Shaping a nanobody against ribosomal protein bS20

The target is bS20 from Nitrospirota, a protein of the small subunit of the bacterial ribosome. The site is a mostly helical surface in its C-terminal half, where hydrophobic side chains lie among polar and positively charged ones.

Target sequence: MPVVHKSTIRRARQSVKRHDRNRATLGALKSLVKKVQAAVAEKKIEDATVSLRQATSALGKAVTKGVMKPNTASRRIARLTLHVNSLSASRS

The binder is a nanobody of 116 residues, which starts as: EVQLVESGGGLVQPGRSLTLSCAASGFSSPVKNGGWYRQAPGKQRELVAAIVDDETDYADSVKGRFTISRDNAKNSIYLQMNSLRPEDTALYYCAAAEPGSIHAYWGQGTQVTVSS

Folding the sequences together gives this model.
């Protein structure tokens, strides 16, 4: 009778752990994106600027980890930045 | 040098249409990500419409009336404004950034006045 090899069980468990870590990374990123959106909605310029930098850093880390493609991260950064810019003080 | 030049503003009656143009030059690649903003006297600047690659988004106050689009060959971003209302009266600006950058470049603005 065939018996499941220990290396097969180990590889399956490692695949599940990697999937769970990727899901957690995306969840944390989603939370940071929501913080930016909330700060924009509340017109809190400083909070929005800080959250934008945090979200941008998290997007860069997601790309480094292979969880997100570089162009996807760049598009999300652009979208968040456009929204934060509605709060920017006049540069003049 | 990077430049954004808006045009197409004017005085129009309520219910009419206008098309704003934003011509970009000096960017390292054709602009794919940008937006239109407006600011009325005494009010904060508002993001009216955004285009990021092929995705568009709009302020609730303009959904169904305004359309943002991009012409890659002309390196330009447009705002089609239909069913204009007096509350749409504002100075309209376009903004864009280099890919991956949070630094935005701005045009000087074009005035839209909707009055009978």
């Amino acid at each position: 009778m065939p018996v499941v090899h220990k290396s097969t069980i180990r590889r399956a468990r490692q695949s599940v752990k990697r999937h769970d870590r990727n899901r957690a990374t995306l969840g944390a990123l989603k939370s940071l994106v929501k913080k930016v959106q909330a700060a924009v909605a509340e017109k809190k310029i400083e909070d929005a600027t800080v959250s934008l930098r945090q979200a941008t850093s998290a997007l860069g880390k997601a790309v480094t980890k292979g969880v997100m493609k570089p162009n996807t991260a760049s598009r999300r950064i652009a979208r968040l930045t456009l929204h934060v810019n509605s709060l920017s003080a006049s540069r003049s | 040098e990077v430049q954004l030049v808006e045009s197409g503003g004017g005085l129009v009656q309520p219910g009419r249409s206008l098309t704003l143009s934003c011509a970009a030059s000096g960017f390292s690649s054709p602009v794919k990500n940008g937006g239109w903003y407006r600011q009325a006297p005494g009010k904060q600047r508002e993001l009216v419409a955004a285009i990021v690659d092929d995705e568009t988004d709009y302020a609730d106050s303009v959904k169904g009336r305004f359309t943002i689009s991009r012409d890659n060959a002309k390196n330009s971003i447009y705002l089609q404004m239909n069913s204009l209302r007096p509350e749409d009266t504002a100075l309209y600006y376009c903004a864009a950034a280099e890919p991956g950058s949070i630094h935005a470049y701005w045009g000087q603005g074009t005035q839209v006045t909707v009055s009978s």

Residues are numbered sequentially along each chain, without an antibody numbering scheme. The structures and binding effects described here, however plausible, are computed predictions and have not been measured.

In the starting model, the binder's framework residues Y37, R45, L47 and W106 meet the target between L82 and S88. N33 in CDR1 rests on target A78, while V52 and D53 in CDR2 lie against target R75. In CDR3, G100 reaches target S74 and I102 reaches target L52. Each step makes one or more substitutions in the reference, meaning the best design so far, and is judged against it.

Step 1 combines G35A in CDR1 with G100L in CDR3. G35 only grazes target L82, and G100 makes a backbone hydrogen bond to target S74. The variant is predicted to lose affinity for the target. It has no reliably modelled binding position, so contacts cannot explain the loss or assign it to either substitution. The starting design remains the reference.

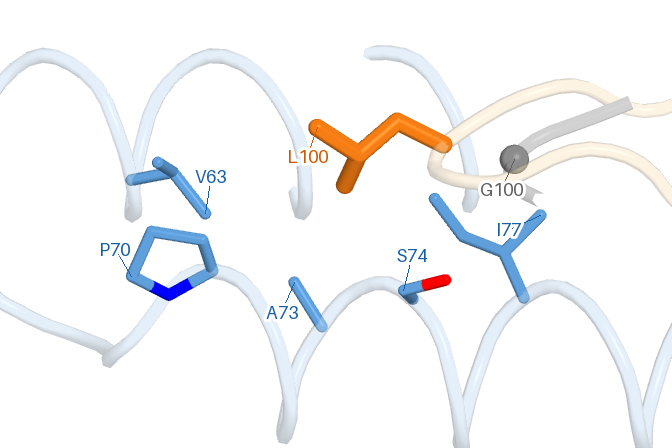
G100L beside target V63, P70, A73, S74 and I77, with the old side chain in gray, the new one in orange and target residues in blue. Dashes in these pictures mark polar contacts in a single prediction; the text follows the consensus of the predictions, so the two can differ.

Step 2 pairs G100L with A50I in CDR2, where the alanine just brushes target L82. Owing to these substitutions, the modelled complex strengthens, and both enter the reference. I50 lies against target R79, L82 and H83, while L100 keeps the backbone hydrogen bond and packs against target A73 and S74. Larger hydrophobic side chains probably fill space that was empty, though this step alone cannot divide the credit.

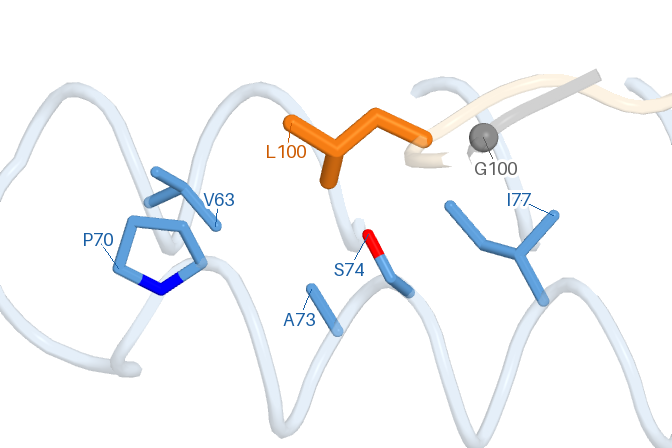
G100L among target V63, P70, A73, S74 and I77.

Step 3 makes I102L in CDR3, where the isoleucine sits on target L52 and T56. Swap in leucine and the nanobody ends up a much weaker binder in the prediction, so I102 stays. L102 keeps both contacts and adds target R53 and a backbone hydrogen bond to target N85. However, binder Y37, A97 and L100 each lose some packing. The differently branched side chain may fit only by shifting the rest of the interface.

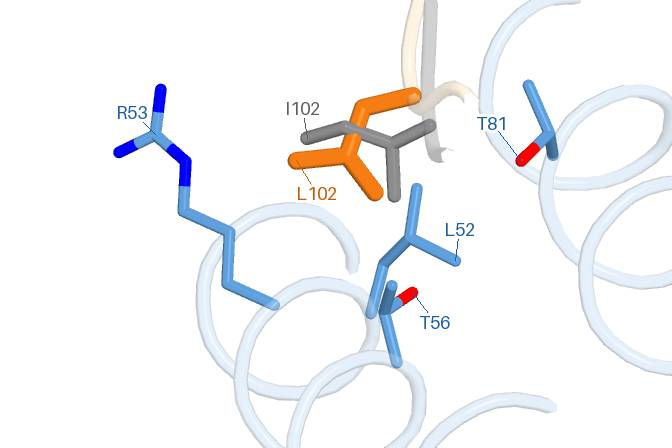
I102L with target L52, R53, T56 and T81.

Step 4 tries P99S, replacing a CDR3 proline that hardly meets target S74. The P99S variant is expected to lose affinity and is set aside. The serine does form a hydrogen bond to target S74, and contacts appear elsewhere too, so the contacts do not account for the result. Proline restricts the backbone and may help hold the loop in shape.

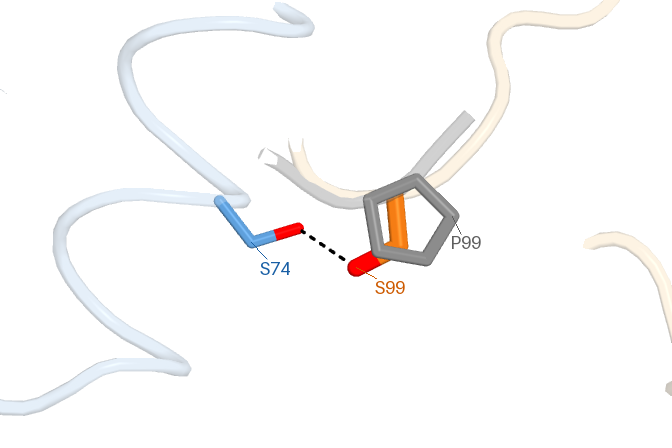
P99S next to target S74.

Step 5 makes D53T in CDR2, where the aspartate lies against target R75 and forms a salt bridge with it. Owing to D53T, the computed complex weakens, and the reference keeps D53. Threonine makes only marginal contact with the arginine, while other contacts come and go. Losing the negative charge beside target R75 is the likely cost.

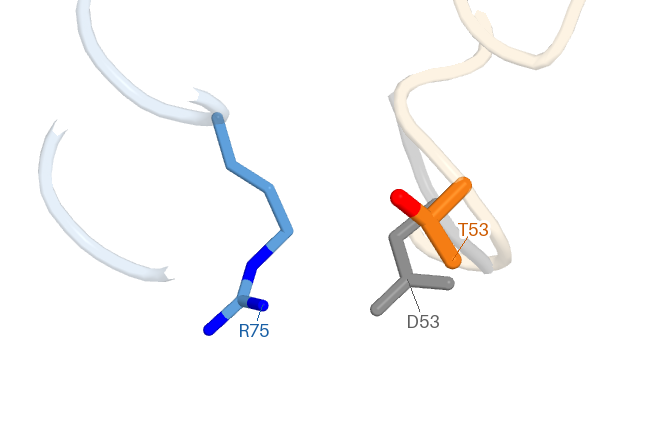
D53T next to target R75.

Step 6 combines E55W in CDR2 with S101Q in CDR3. E55 forms a salt bridge with target R79, and S101 lightly touches target I77 and T81. Swap in the pair and the predicted result is a far weaker binder, so neither is kept. The model finds no dependable placement for it. Trading a charge partner for a bulky ring is a plausible cause, but the glutamine could also contribute.

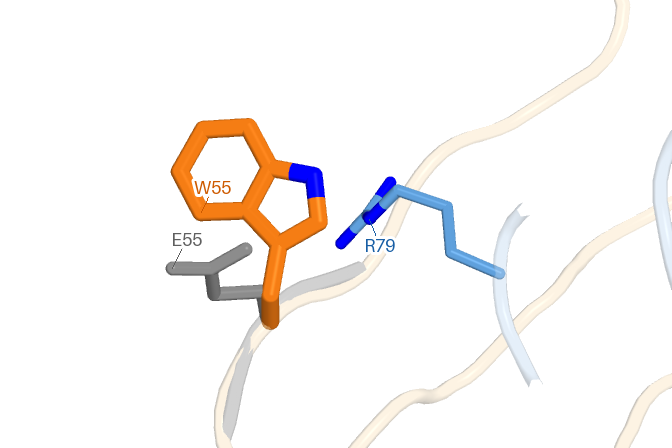
E55W near target R79, with the variant laid onto the earlier design's pose.

Step 7 makes N33R and G35L in CDR1. N33 rests on target A78, and G35 is at the edge of contact with target L82. This variant is predicted to lose a great deal of affinity and is dropped. Its binding position is uncertain, leaving no contacts to interpret. Both side chains grow considerably, so crowding is possible, as is repulsion between the new arginine and those of the target.

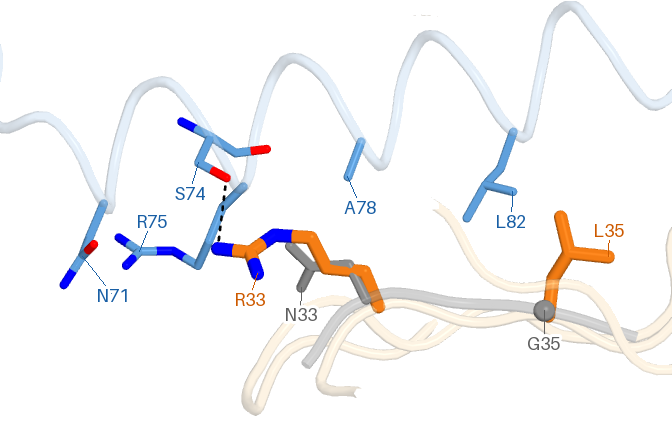
N33R and G35L with target N71, S74, R75, A78 and L82.

Step 8 is I50A, which restores the original residue where isoleucine contacts target R79, L82 and H83. Owing to this one substitution, the modelled complex weakens sharply, and I50 stays. Alanine retains only a faint touch on target L82. Because L100 is unchanged, the comparison isolates the value of I50, which probably comes from covering a patch that a methyl group can scarcely reach.

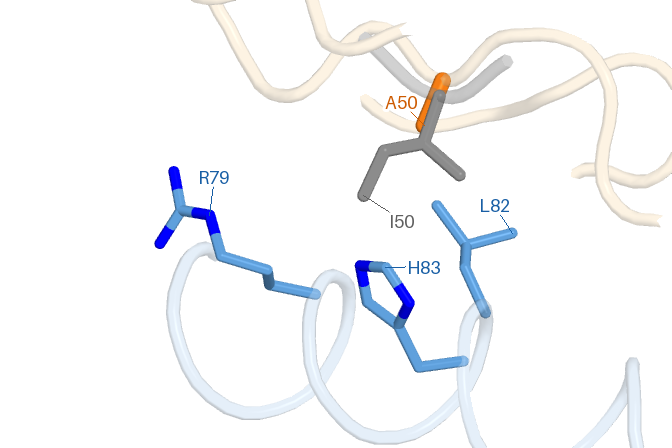
I50A facing target R79, L82 and H83.

Step 9 makes V52T in CDR2, where valine packs against target R75 and R79. Swap in threonine and the nanobody is predicted to be a stronger binder, making this the new reference. T52 keeps both contacts and adds a hydrogen bond to target R79. Binder D57 also gains a salt bridge to that arginine, and the framework picks up contacts with target S90 and R91. Threonine is close to valine in shape, so it seems to add a polar interaction without sacrificing fit.

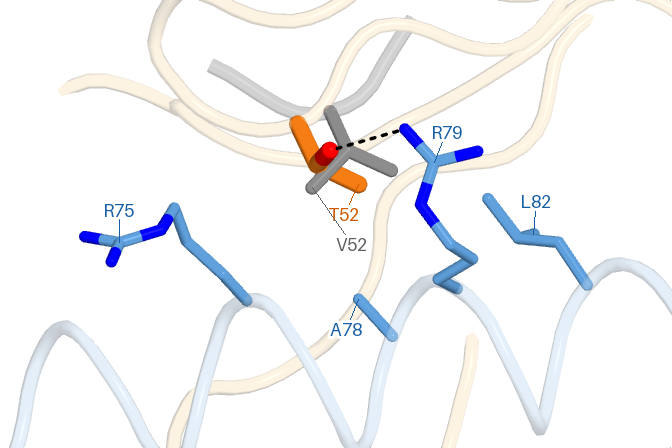
V52T with target R75, A78, R79 and L82.

Step 10 combines I50P and T52D. In the reference, I50 lies on target L82 and H83, while T52 contacts target R75 and R79. The variant is computed to lose much of its affinity, and the reference stands. P50 only skims target R79, D52 only skims target R75, and binder Y37 loses its hydrogen bond and some packing. Proline may distort the strand leading into CDR2, though the two effects cannot be separated. An added negative charge near the arginines does not rescue this pair.

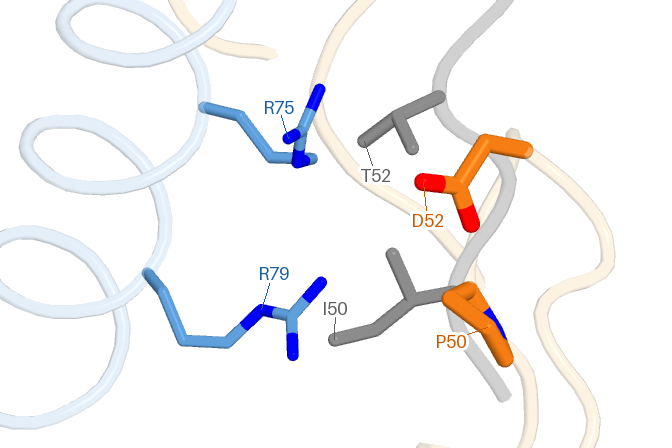
T52D and I50P near target R75 and R79, with the old binder laid onto the new pose.

Step 11 makes E55F and S101T, replacing the glutamate paired with target R79 and the serine that brushes target I77 and T81. With these substitutions, the predicted complex weakens greatly, and neither is carried forward. No trustworthy arrangement emerges to show why. This step and step 6 both remove the E55 salt bridge, which suggests that it matters, but both also enlarge binder residue 101.

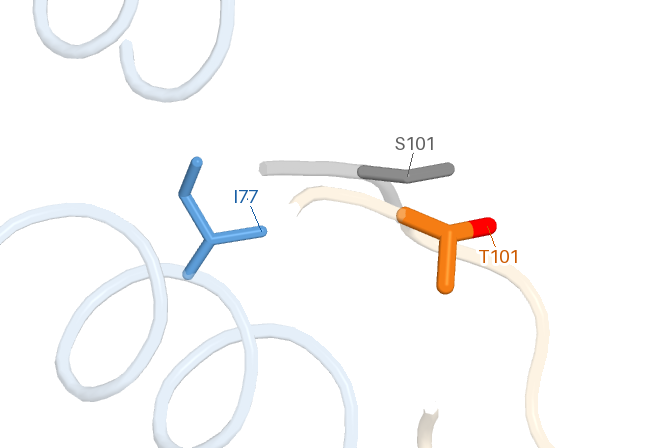
S101T next to target I77.

Step 12 tries P99Y, at the proline that makes slight contact with target S74. Swap in tyrosine and the design is expected to bind far more weakly, so P99 stays. Y99 packs against target S74, but binder R45 loses hydrogen bonds to the target backbone at N85 and S88, amid other rearrangements. Serine and tyrosine both add local contact and both do worse, which supports a structural role for the proline.

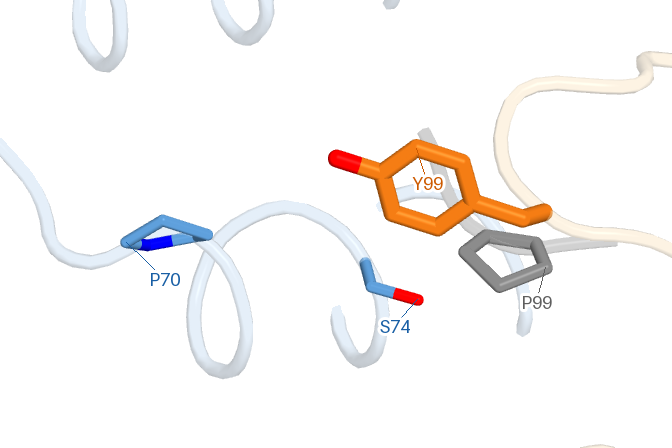
P99Y with target P70 and S74.

Step 13 combines T52I and D57E in CDR2. T52 packs against target R75 and R79 and hydrogen bonds to the latter, which also forms a salt bridge with binder D57. The variant is predicted to gain affinity and becomes the reference. I52 gives up the hydrogen bond but contacts target A78 as well as both arginines. E57 keeps the salt bridge and adds a hydrogen bond to target H83. Each side chain is slightly longer and seems to use that reach, although neither can be credited alone.

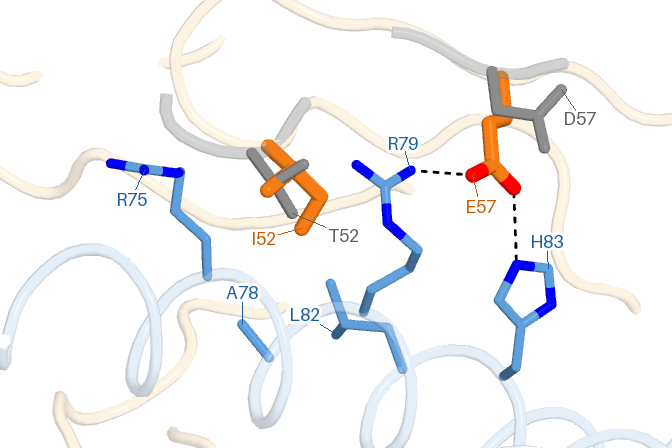
T52I and D57E with target R75, A78, R79, L82 and H83.

Step 14 makes L100F, where leucine rests on target A73 and its backbone hydrogen bonds to target S74. Owing to L100F, the modelled complex weakens, and leucine is retained. The ring spreads over target P70, A73, S74 and I77, but the hydrogen bond disappears, as does the packing of binder Y37 against target N85. The larger side chain may push the loop out of its favored position.

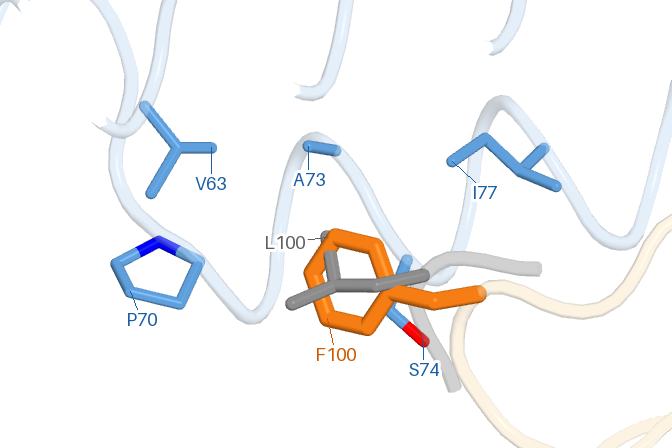
L100F among target V63, P70, A73, S74 and I77.

Step 15 pairs I52Y with L100V. I52 contacts target R75, A78 and R79, and L100 contacts target A73 and S74. Swap in both and the nanobody ends up a much weaker binder in the model, leaving the reference unchanged. Y52 hydrogen bonds to target R79 but loses target A78, V100 has no consistent contact, and binder E55 loses its salt bridge. Tyrosine may be too large, valine too short, or both.

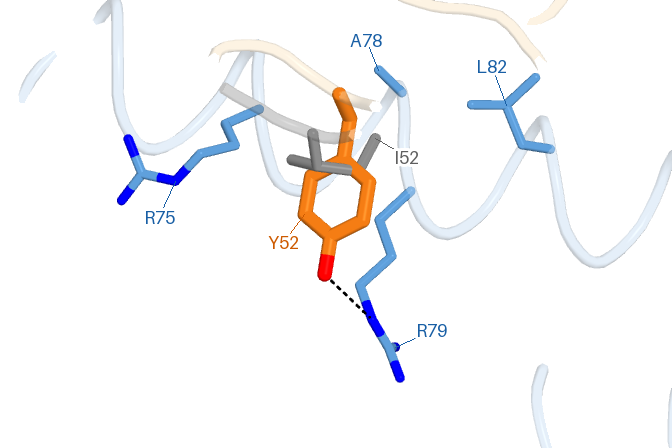
I52Y with target R75, A78, R79 and L82.

Step 16 makes D53Q, replacing the aspartate that forms a salt bridge with target R75. The D53Q variant is predicted to suffer a large loss of affinity and is not kept. Glutamine still lies against the arginine and adds a hydrogen bond to target N71, but the salt bridge is gone, and binder Y37 and R45 lose contacts. Both neutral replacements tried here do worse, which points to the charge as the useful feature.

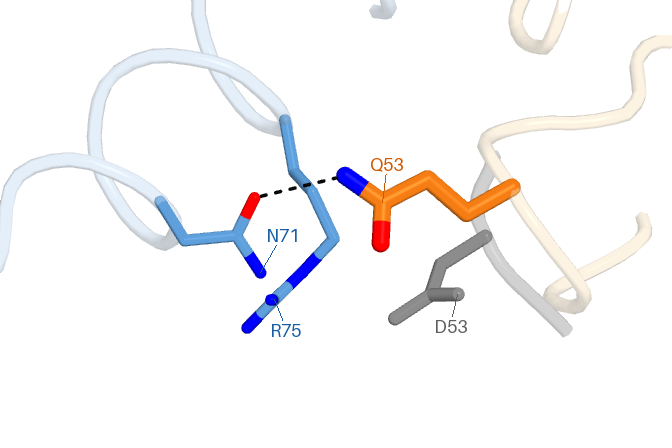
D53Q with target N71 and R75.

The best design overall comes from step 13 and carries A50I, V52I, D57E and G100L relative to the start. It is predicted to bind far better than the starting nanobody, and its interface is modelled with confidence.

Final sequence: EVQLVESGGGLVQPGRSLTLSCAASGFSSPVKNGGWYRQAPGKQRELVAIIIDDETEYADSVKGRFTISRDNAKNSIYLQMNSLRPEDTALYYCAAAEPLSIHAYWGQGTQVTVSS

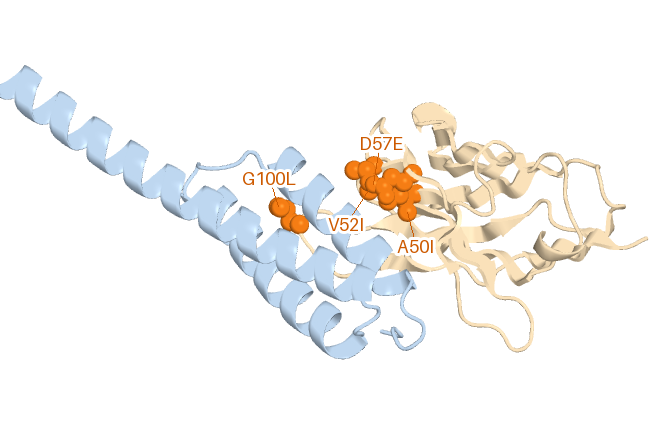
The whole final complex, with the target in pale blue, the binder in pale orange and the side chains that differ from the start as orange spheres.

The predictions favor a binder whose CDR2 combines hydrophobic packing with negative charge along the target helix from R75 to H83. The clearest evidence is for isoleucine at binder position 50, covering target L82 and H83, and aspartate at 53, paired with target R75. Glutamates at binder positions 55 and 57 suit target R79, though these positions were changed only alongside others. Binder position 52 does well with a modest branched side chain, either threonine or, together with E57, isoleucine.

In CDR3, the models favor proline at 99, leucine at 100 with its backbone bonded to target S74, and isoleucine at 102 against target L52 and T56. The framework's Y37, R45 and W106, never substituted, hold the region around target N85. The predictions argue against removing the CDR2 acids, shrinking binder residue 50, or placing aromatic rings at 99 and 100. More tentatively, they discourage a ring at 52 and extra bulk at 33, 35 and 101. Against this target, a new local contact is often a poor trade in predicted affinity when it disturbs those already in place.